A phenylalanine sits on a helix of our target, a LuxR family transcriptional regulator, with a run of isoleucines, an arginine and two glutamines for neighbours. Facing this site is a helical minibinder of 77 residues.

Target sequence: MTLRILIVEDEIIIARFIEQQLKTNFSCTTQIALSAKEAQVAMENFQPHLLLCDIHLEEELTGITLVTELRQQYYFEVIYITSYQSRPIIEKASATNPANYLIKPIDEAQLYAGIQLVLPKIQNQPQSGKKPEAPDALLNETELRILQLIREQKTTKEIAADLHLSPYTIKNHRHKICRKLELKDENNALLRWALENNYPAGN

Starting binder: SKEMEKLLKESLDFFDMLIDIKQKIKEGTVTIEELENAIKIVKSLMRKLKNSSEDIQAYLKMAKKFLERELEELKSQ

The two are predicted to dock like this:
């Protein structure tokens, strides 16, 4: 598998320097995005497996906002490569589940190690491209409410009590939700899905 | 501006030169003259870009150190 790497960095000189080190050390295809807007376009057209993303894009923390938004629509791994070293910023970046966080300037050995540690995760379960549509396009208001209560880890009986419905009715709704979301009938599949995905809350 | 566009082109040309030099080092064909010329160019860029971000200066310094190390190694052969 040839790794597709998107370099998200607003300074072209730095982006080209990173690209050079990648092509020297890995069998990969690279693209450069000089802005959040270019990165969004590249997600469709290049479908990267891995983003190397600066936190400071045009403005402070724009890279974290970008990754947060992209996580709602796309599968990818991210490594932050940034000059930011403060604990509060690192904690904000951590909430986006990055594979790594590298402090600029990075040399060839640091970049190699940072990417090599991520490779098994990417190669073992390669993911890129667009996620399925959000559940609010597929689920009605009652189904979204049930999904929210499942996220809160309530049992079928508790959900039934909350909604003034029978447990049998709730069980049927859970089956219907699983079919609409194309989930297998496995223990906790719907719970795992609910915890892993963003969706509008029901009432 | 026209001056900023010229500096950008010079920077990209230097980066392409670094790619070529790294390939020649790998092949064992790089020359002392090529390394000396690249060092001259990166020093000129660092001066022309002295008011650039700290990030750009740090990467240019790292490139200069790499070239100087390779020049010293080649001269010691």
């Amino acid at each position: 598998m040839t790794l597709r790497i998107l370099i998200v960095e607003d300074e072209i000189i730095i982006a080209r320097f990173i690209e050079q080190q990648l092509k020297t050390n890995f069998s990969c295809t690279t693209q450069i995005a000089l802005s959040a807007k270019e990165a969004q376009v590249a997600m469709e057209n290049f479908q990267p497996h891995l983003l190397l993303c600066d936190i400071h894009l045009e403005e402070e923390l724009t890279g974290i906002t970008l990754v947060t938004e992209l996580r709602q629509q796309y599968y990818f791994e991210v490594i932050y490569i940034t000059s930011y070293q403060s604990r509060p910023i690192i904690e904000k970046a951590s909430a986006t589940n990055p594979a790594n966080y590298l402090i600029k300037p990075i040399d060839e050995a640091q970049l190699y190690a940072g990417i090599q540690l991520v490779l098994p995760k990417i190669q073992n379960q390669p993911q890129s491209g667009k996620k399925p549509e959000a559940p609010d396009a597929l689920l009605n208001e009652t189904e979204l409410r049930i999904l929210q209560l499942i996220r809160e880890q309530k049992t079928t009986k508790e959900i039934a009590a909350d909604l003034h419905l029978s447990p049998y009715t709730i069980k049927n709704h859970r089956h219907k939700i699983c079919r609409k979301l194309e989930l297998k009938d496995e223990n906790n599949a719907l719970l795992r899905w609910a915890l892993e995905n963003n969706y509008p809350a029901g009432n | 501006s026209k001056e900023m566009e010229k500096l950008l082109k010079e920077s990209l040309d230097f980066f392409d030169m670094l790619i070529d030099i790294k390939q020649k080092i790998k092949e064992g064909t790089v020359t002392i003259e090529e390394l000396e010329n690249a060092i001259k160019i990166v020093k000129s860029l660092m001066r022309k870009l002295k008011n650039s971000s700290e990030d750009i200066q740090a990467y240019l310094k790292m490139a200069k150190k790499f070239l100087e190390r390779e020049l010293e190694e080649l001269k010691s052969q």

All the structures and outcomes here are computed predictions, and real binding may differ.

At the start, the binder's first helix lies along the target's Ile12, Ile13, Arg16, Gln20 and that phenylalanine, Phe17. Its third helix also meets Phe17 and reaches the target loop from Lys104 to Asp107. Each design mutates the reference, meaning the best binder so far, and is compared with it.

Q: Binder Phe15 rests against target Arg16 and Phe17, while binder Leu18 touches target Phe17 and Gln20, and binder Lys22 meets that same glutamine. What does F15R+L18K+K22H do?

A: It ranks far worse than the start, with no reliable bound pose. Putting two positive charges in place of hydrophobic groups near target Arg16 and Phe17 is a plausible cause, though the three mutations cannot be judged separately.

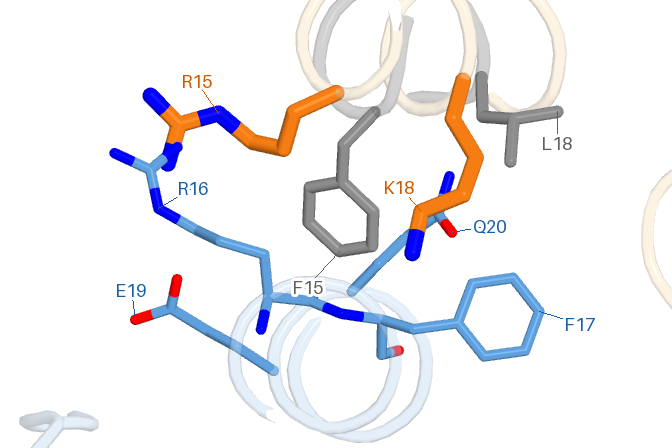
F15R and L18K on the earlier pose near target Arg16, Phe17 and Gln20, with old side chains gray, new ones orange and target residues blue. Here and below, any dashes link polar atoms that lie close in one sampled model; some don't hold up in repeat predictions, and the text doesn't count them.

Q: Binder Ser11 lies against target Ile13. What happens when S11A removes its hydroxyl?

A: The ranking hardly moves, and the start remains the reference. Alanine keeps the contact with target Ile13, which binder Leu8 now touches too. The hydroxyl seems to contribute little.

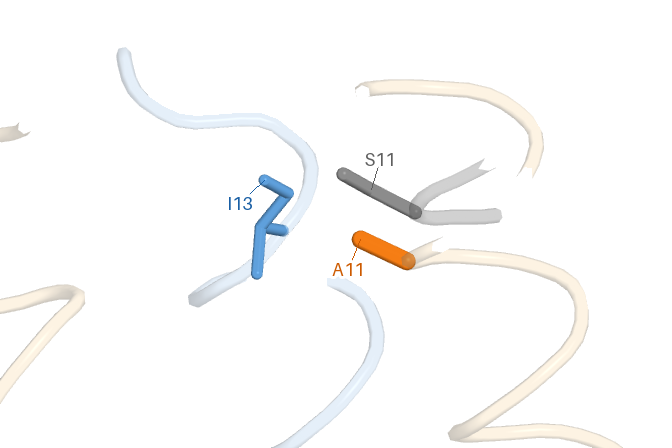
S11A beside target Ile13.

Q: Binder Phe15 covers target Arg16 and Phe17, and binder Ile56 meets target Glu11, Ile13 and Ile14. How does F15N+I56V fare?

A: It comes out ahead in the prediction and becomes the reference. Binder Asn15 touches target Phe17 and hydrogen bonds to target Gln20, while binder Val56 keeps the isoleucine's partners. Some contacts go, including the salt bridge from binder Asp16 to target Arg16. Smaller side chains may let the helices settle differently, but neither mutation can take the credit alone.

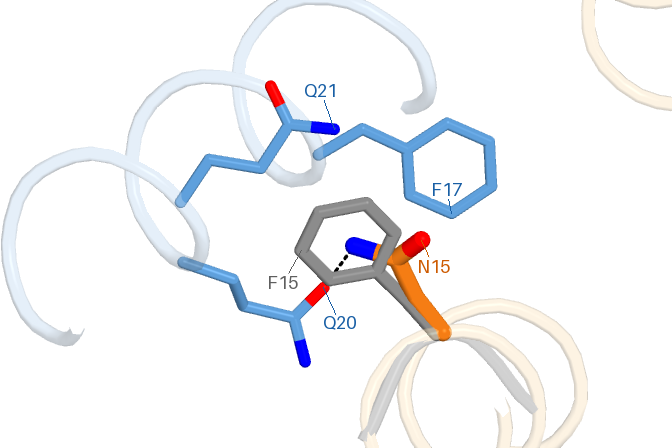
F15N near target Phe17, Gln20 and Gln21, with the old binder laid onto the new pose.

Q: Binder Leu12 now contacts target Arg16, Phe17 and Gln20. What is the effect of L12F?

A: Predicted affinity decreases, so leucine stays. Of those partners the ring keeps only Arg16, and contacts shift elsewhere, with binder Asp55 leaving target Ile14. A rigid aromatic group probably fits this spot less well.

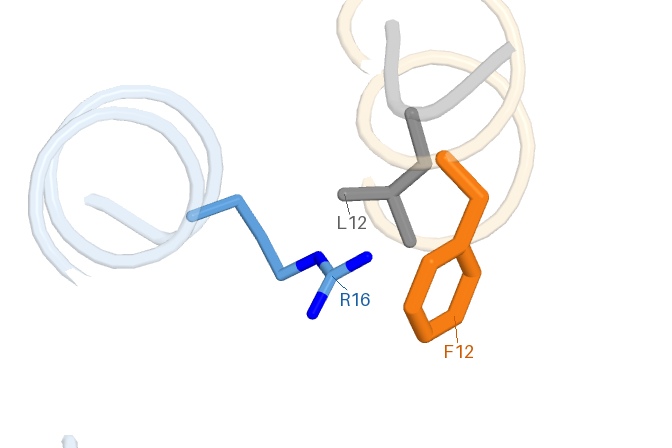
L12F beside target Arg16, with the old binder laid onto the new pose.

Q: And L12W, replacing the same leucine against target Arg16, Phe17 and Gln20?

A: This design falls far behind the reference in the prediction. Tryptophan also reaches only target Arg16, and binder Asn15 loses its packing against target Phe17 and Gln20, although the third helix gains contacts. Together, the two aromatic designs suggest limited room at binder position 12.

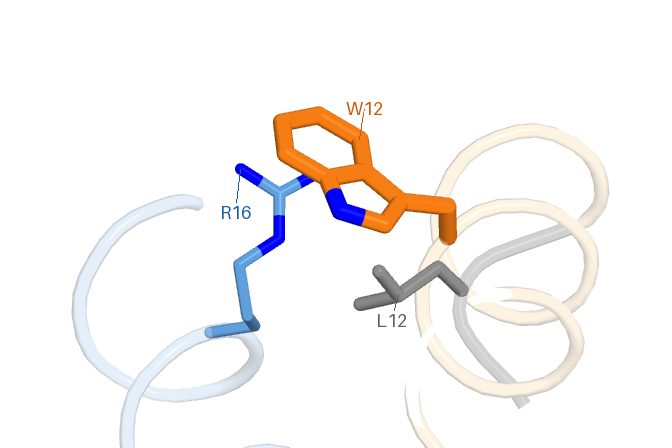
L12W beside target Arg16, with the old binder laid onto the new pose.

Q: Binder Leu49, in the second helix, touches target Ile13. Binder Tyr59 leans on target Phe17 and hydrogen bonds to target Gln21. What comes of L49P+Y59R?

A: The pair is predicted to impair binding severely and is dropped. No dependable pose emerges. Proline may disrupt the helix, and arginine puts a charge where an aromatic ring met a hydrophobic surface, so either could be responsible.

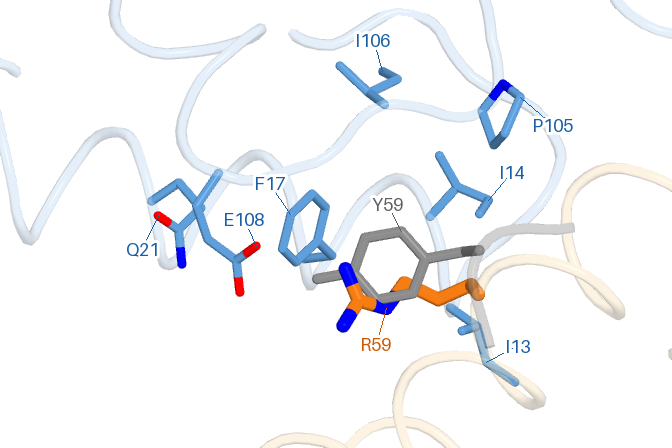
Y59R among target residues including Phe17, Gln21 and Pro105.

Q: Binder Leu12 contacts target Arg16, Phe17 and Gln20, binder Ile19 only grazes target Gln20 and Thr24, and binder Leu60 has no consistent partner. Where does L12E+I19G+L60F land?

A: It ranks better, and all three mutations carry forward. Binder Glu12 forms a salt bridge with target Arg16, binder Phe60 settles against target Ile13 and Phe17, and binder Gly19 stays marginal. The added hydrophobic packing and the charge pair are both plausible contributors, but their shares are unknown.

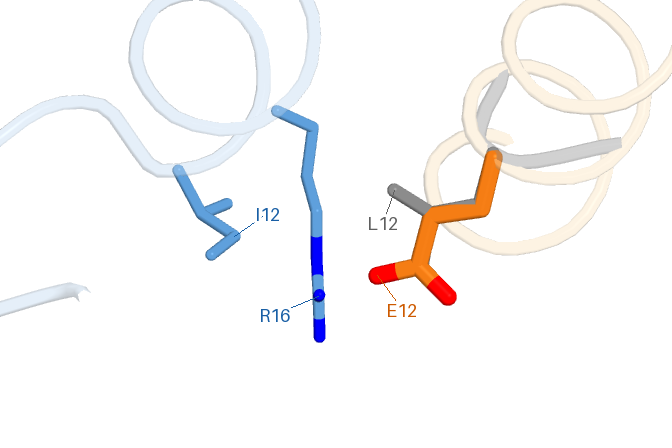
L12E near target Ile12 and Arg16, with the old binder laid onto the new pose.

Q: Binder Ser11 touches target Ile13, and binder Asn15 hydrogen bonds to the backbone of target Arg16. Binder Tyr59 now nestles among target Ile14, Phe17, Lys104 and Pro105, bonding to the backbone of target Ile106. What about S11N+N15W+Y59D?

A: Predicted affinity decreases sharply, and the reference stands. The binder cannot be placed with confidence. Losing the well-connected tyrosine is a likely cause, though tryptophan's bulk or the new asparagine could also matter.

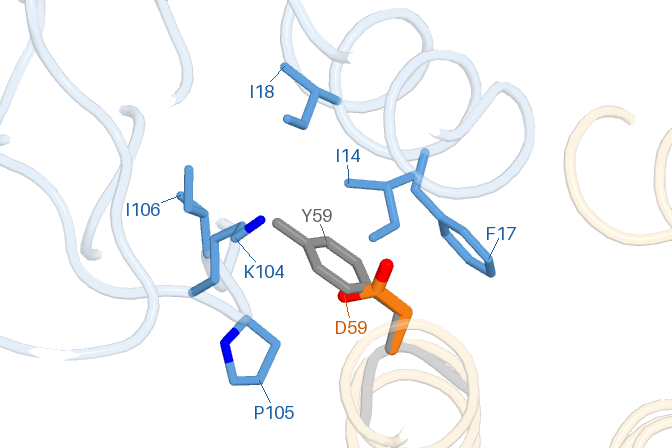
Y59D on the earlier pose, near target Ile14, Phe17, Lys104, Pro105 and Ile106.

Q: Binder Glu12 pairs with target Arg16. How does the shorter, neutral side chain of E12N compare?

A: It is predicted to improve binding, giving a new reference. Binder Asn12 only brushes target Arg16, and binder Leu18 loses touch with target Phe17. These contacts do not explain the gain, but the salt bridge appears dispensable.

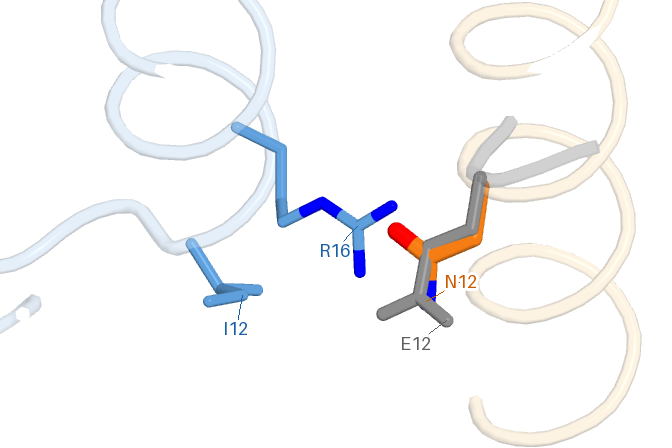
E12N near target Ile12 and Arg16.

Q: Binder Tyr59 spans the target's Ile14, Phe17 and the loop around Pro105, while binder Ala63 just skims target Phe17. What does Y59P+A63Y do?

A: It ranks far worse and is set aside, with no trustworthy pose to inspect. Proline removes the ring and probably distorts the third helix, while a tyrosine one turn along may crowd the interface.

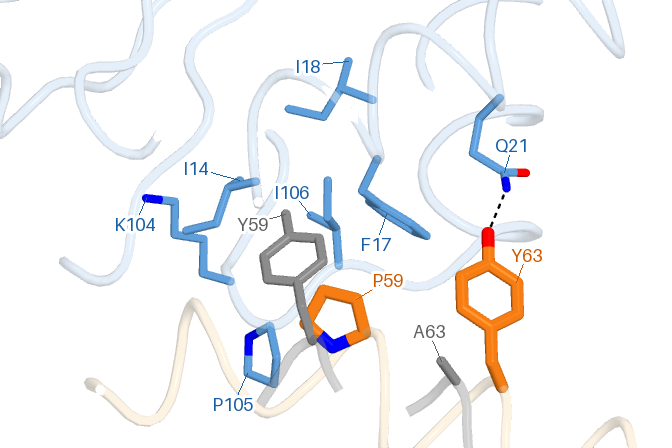
Y59P and A63Y near target Ile14, Phe17, Gln21 and Pro105.

Q: Binder Ser53, in a loop, hydrogen bonds to target Glu11. What follows from S53V?

A: This single mutation comes out far behind in the prediction, so serine stays. The pose becomes uncertain. Valine's side chain cannot donate a hydrogen bond, and its branched shape may also suit the loop poorly.

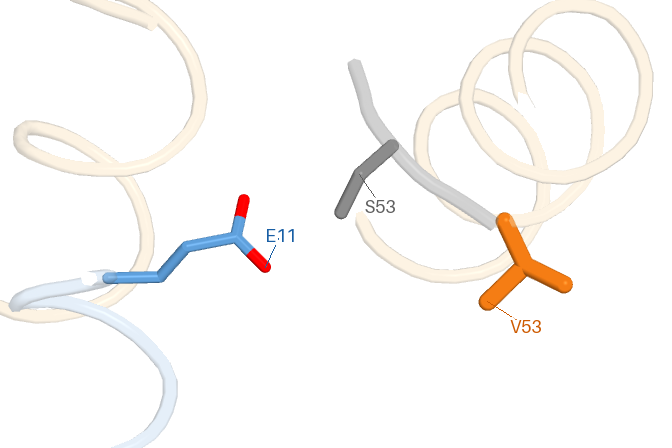
S53V on the earlier pose, beside target Glu11.

Q: Binder Asn15 bonds to the backbone of target Arg16 and touches target Gln20. How does N15I fare?

A: Predicted affinity increases, and this becomes the reference. Binder Ile15 lies across target Arg16, Phe17 and Gln20, and binder Lys22 gains a contact with target Thr24. Covering the ring and the nearby nonpolar atoms seems to be worth more than the lost hydrogen bond.

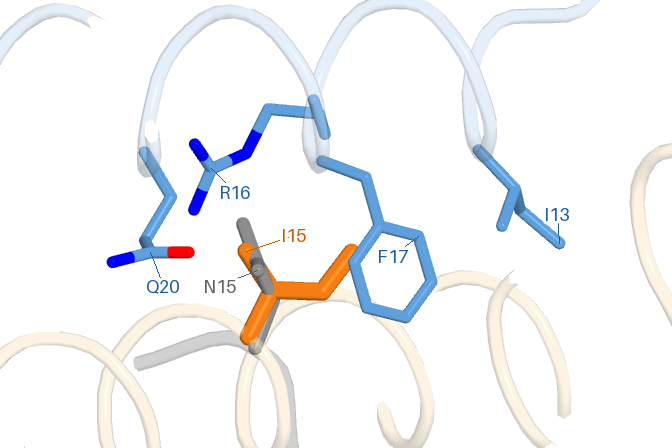
N15I among target Ile13, Arg16, Phe17 and Gln20.

Q: Binder Asn12 now hydrogen bonds to target Arg16. Binder Asp55 has mixed company on the target: a salt bridge with Lys104, a hydrogen bond to Ser83, packing with Ile14 and the like charge of Glu11 nearby. What is the effect of N12L+D55S?

A: Predicted affinity is about level, so the reference is unchanged. Binder Leu12 touches target Ile13 and Arg16, while binder Ser55 keeps only the bond to target Ser83. Relief from repulsion may offset the lost salt bridge, or the two mutations may offset each other.

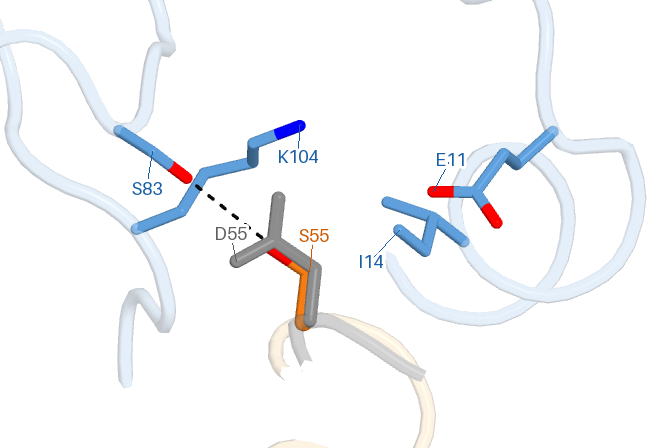
D55S among target Glu11, Ile14, Ser83 and Lys104.

Q: Binder Phe60 sits against target Ile13 and Phe17. What happens with F60V?

A: The two rank about equally, and phenylalanine is kept. Valine retains target Phe17 but loses target Ile13, while binder Ala63 gains packing with that target ring. A smaller hydrophobic group apparently suffices here.

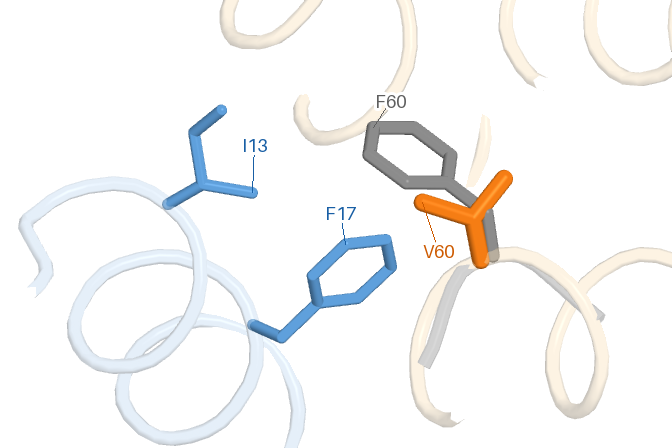
F60V beside target Ile13 and Phe17.

Q: Binder Asn12 holds a hydrogen bond to target Arg16. What does adding a negative charge with N12D do?

A: The prediction shows little difference, and asparagine stays. Binder Asp12 makes a salt bridge with target Arg16, but the cost of stripping water from the charges may cancel the attraction.

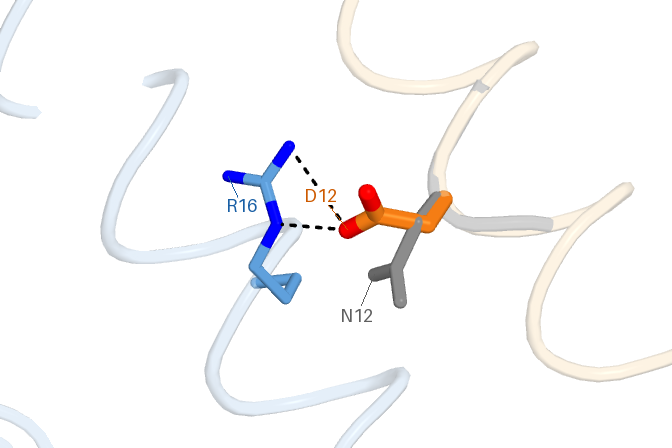
N12D beside target Arg16.

The best design overall is the reference reached with N15I. It carries L12N+F15I+I19G+I56V+L60F relative to the start, ranks far better than the start, and has a confidently predicted interface.

Final binder: SKEMEKLLKESNDFIDMLGDIKQKIKEGTVTIEELENAIKIVKSLMRKLKNSSEDVQAYFKMAKKFLERELEELKSQ

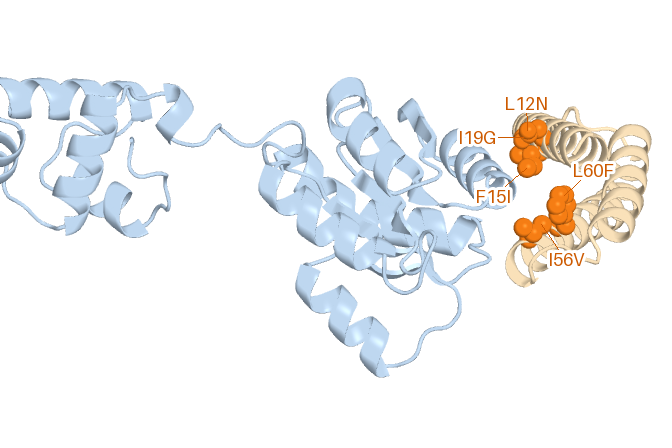
The final complex, with the target pale blue, the binder pale orange and side chains that differ from the start as orange spheres.

The predictions favor a binder that surrounds target Phe17 and the neighbouring isoleucines with hydrophobic side chains. On the binder, that means isoleucine at 15, phenylalanine or valine at 60, and an aliphatic residue such as valine at 56. Binder Tyr59 links this patch to the target loop around Pro105. Every design that replaces it ranks far worse, although each carries other mutations too.

Around that core, the predictions favor serine at binder position 53, facing target Glu11, and a compact residue such as asparagine or aspartate at binder position 12, facing target Arg16. A salt bridge there brings no evident advantage. They argue against aromatic rings at 12 and valine at 53 and, less certainly, against prolines in the binder's helices or charges in place of the hydrophobic groups that meet target Phe17.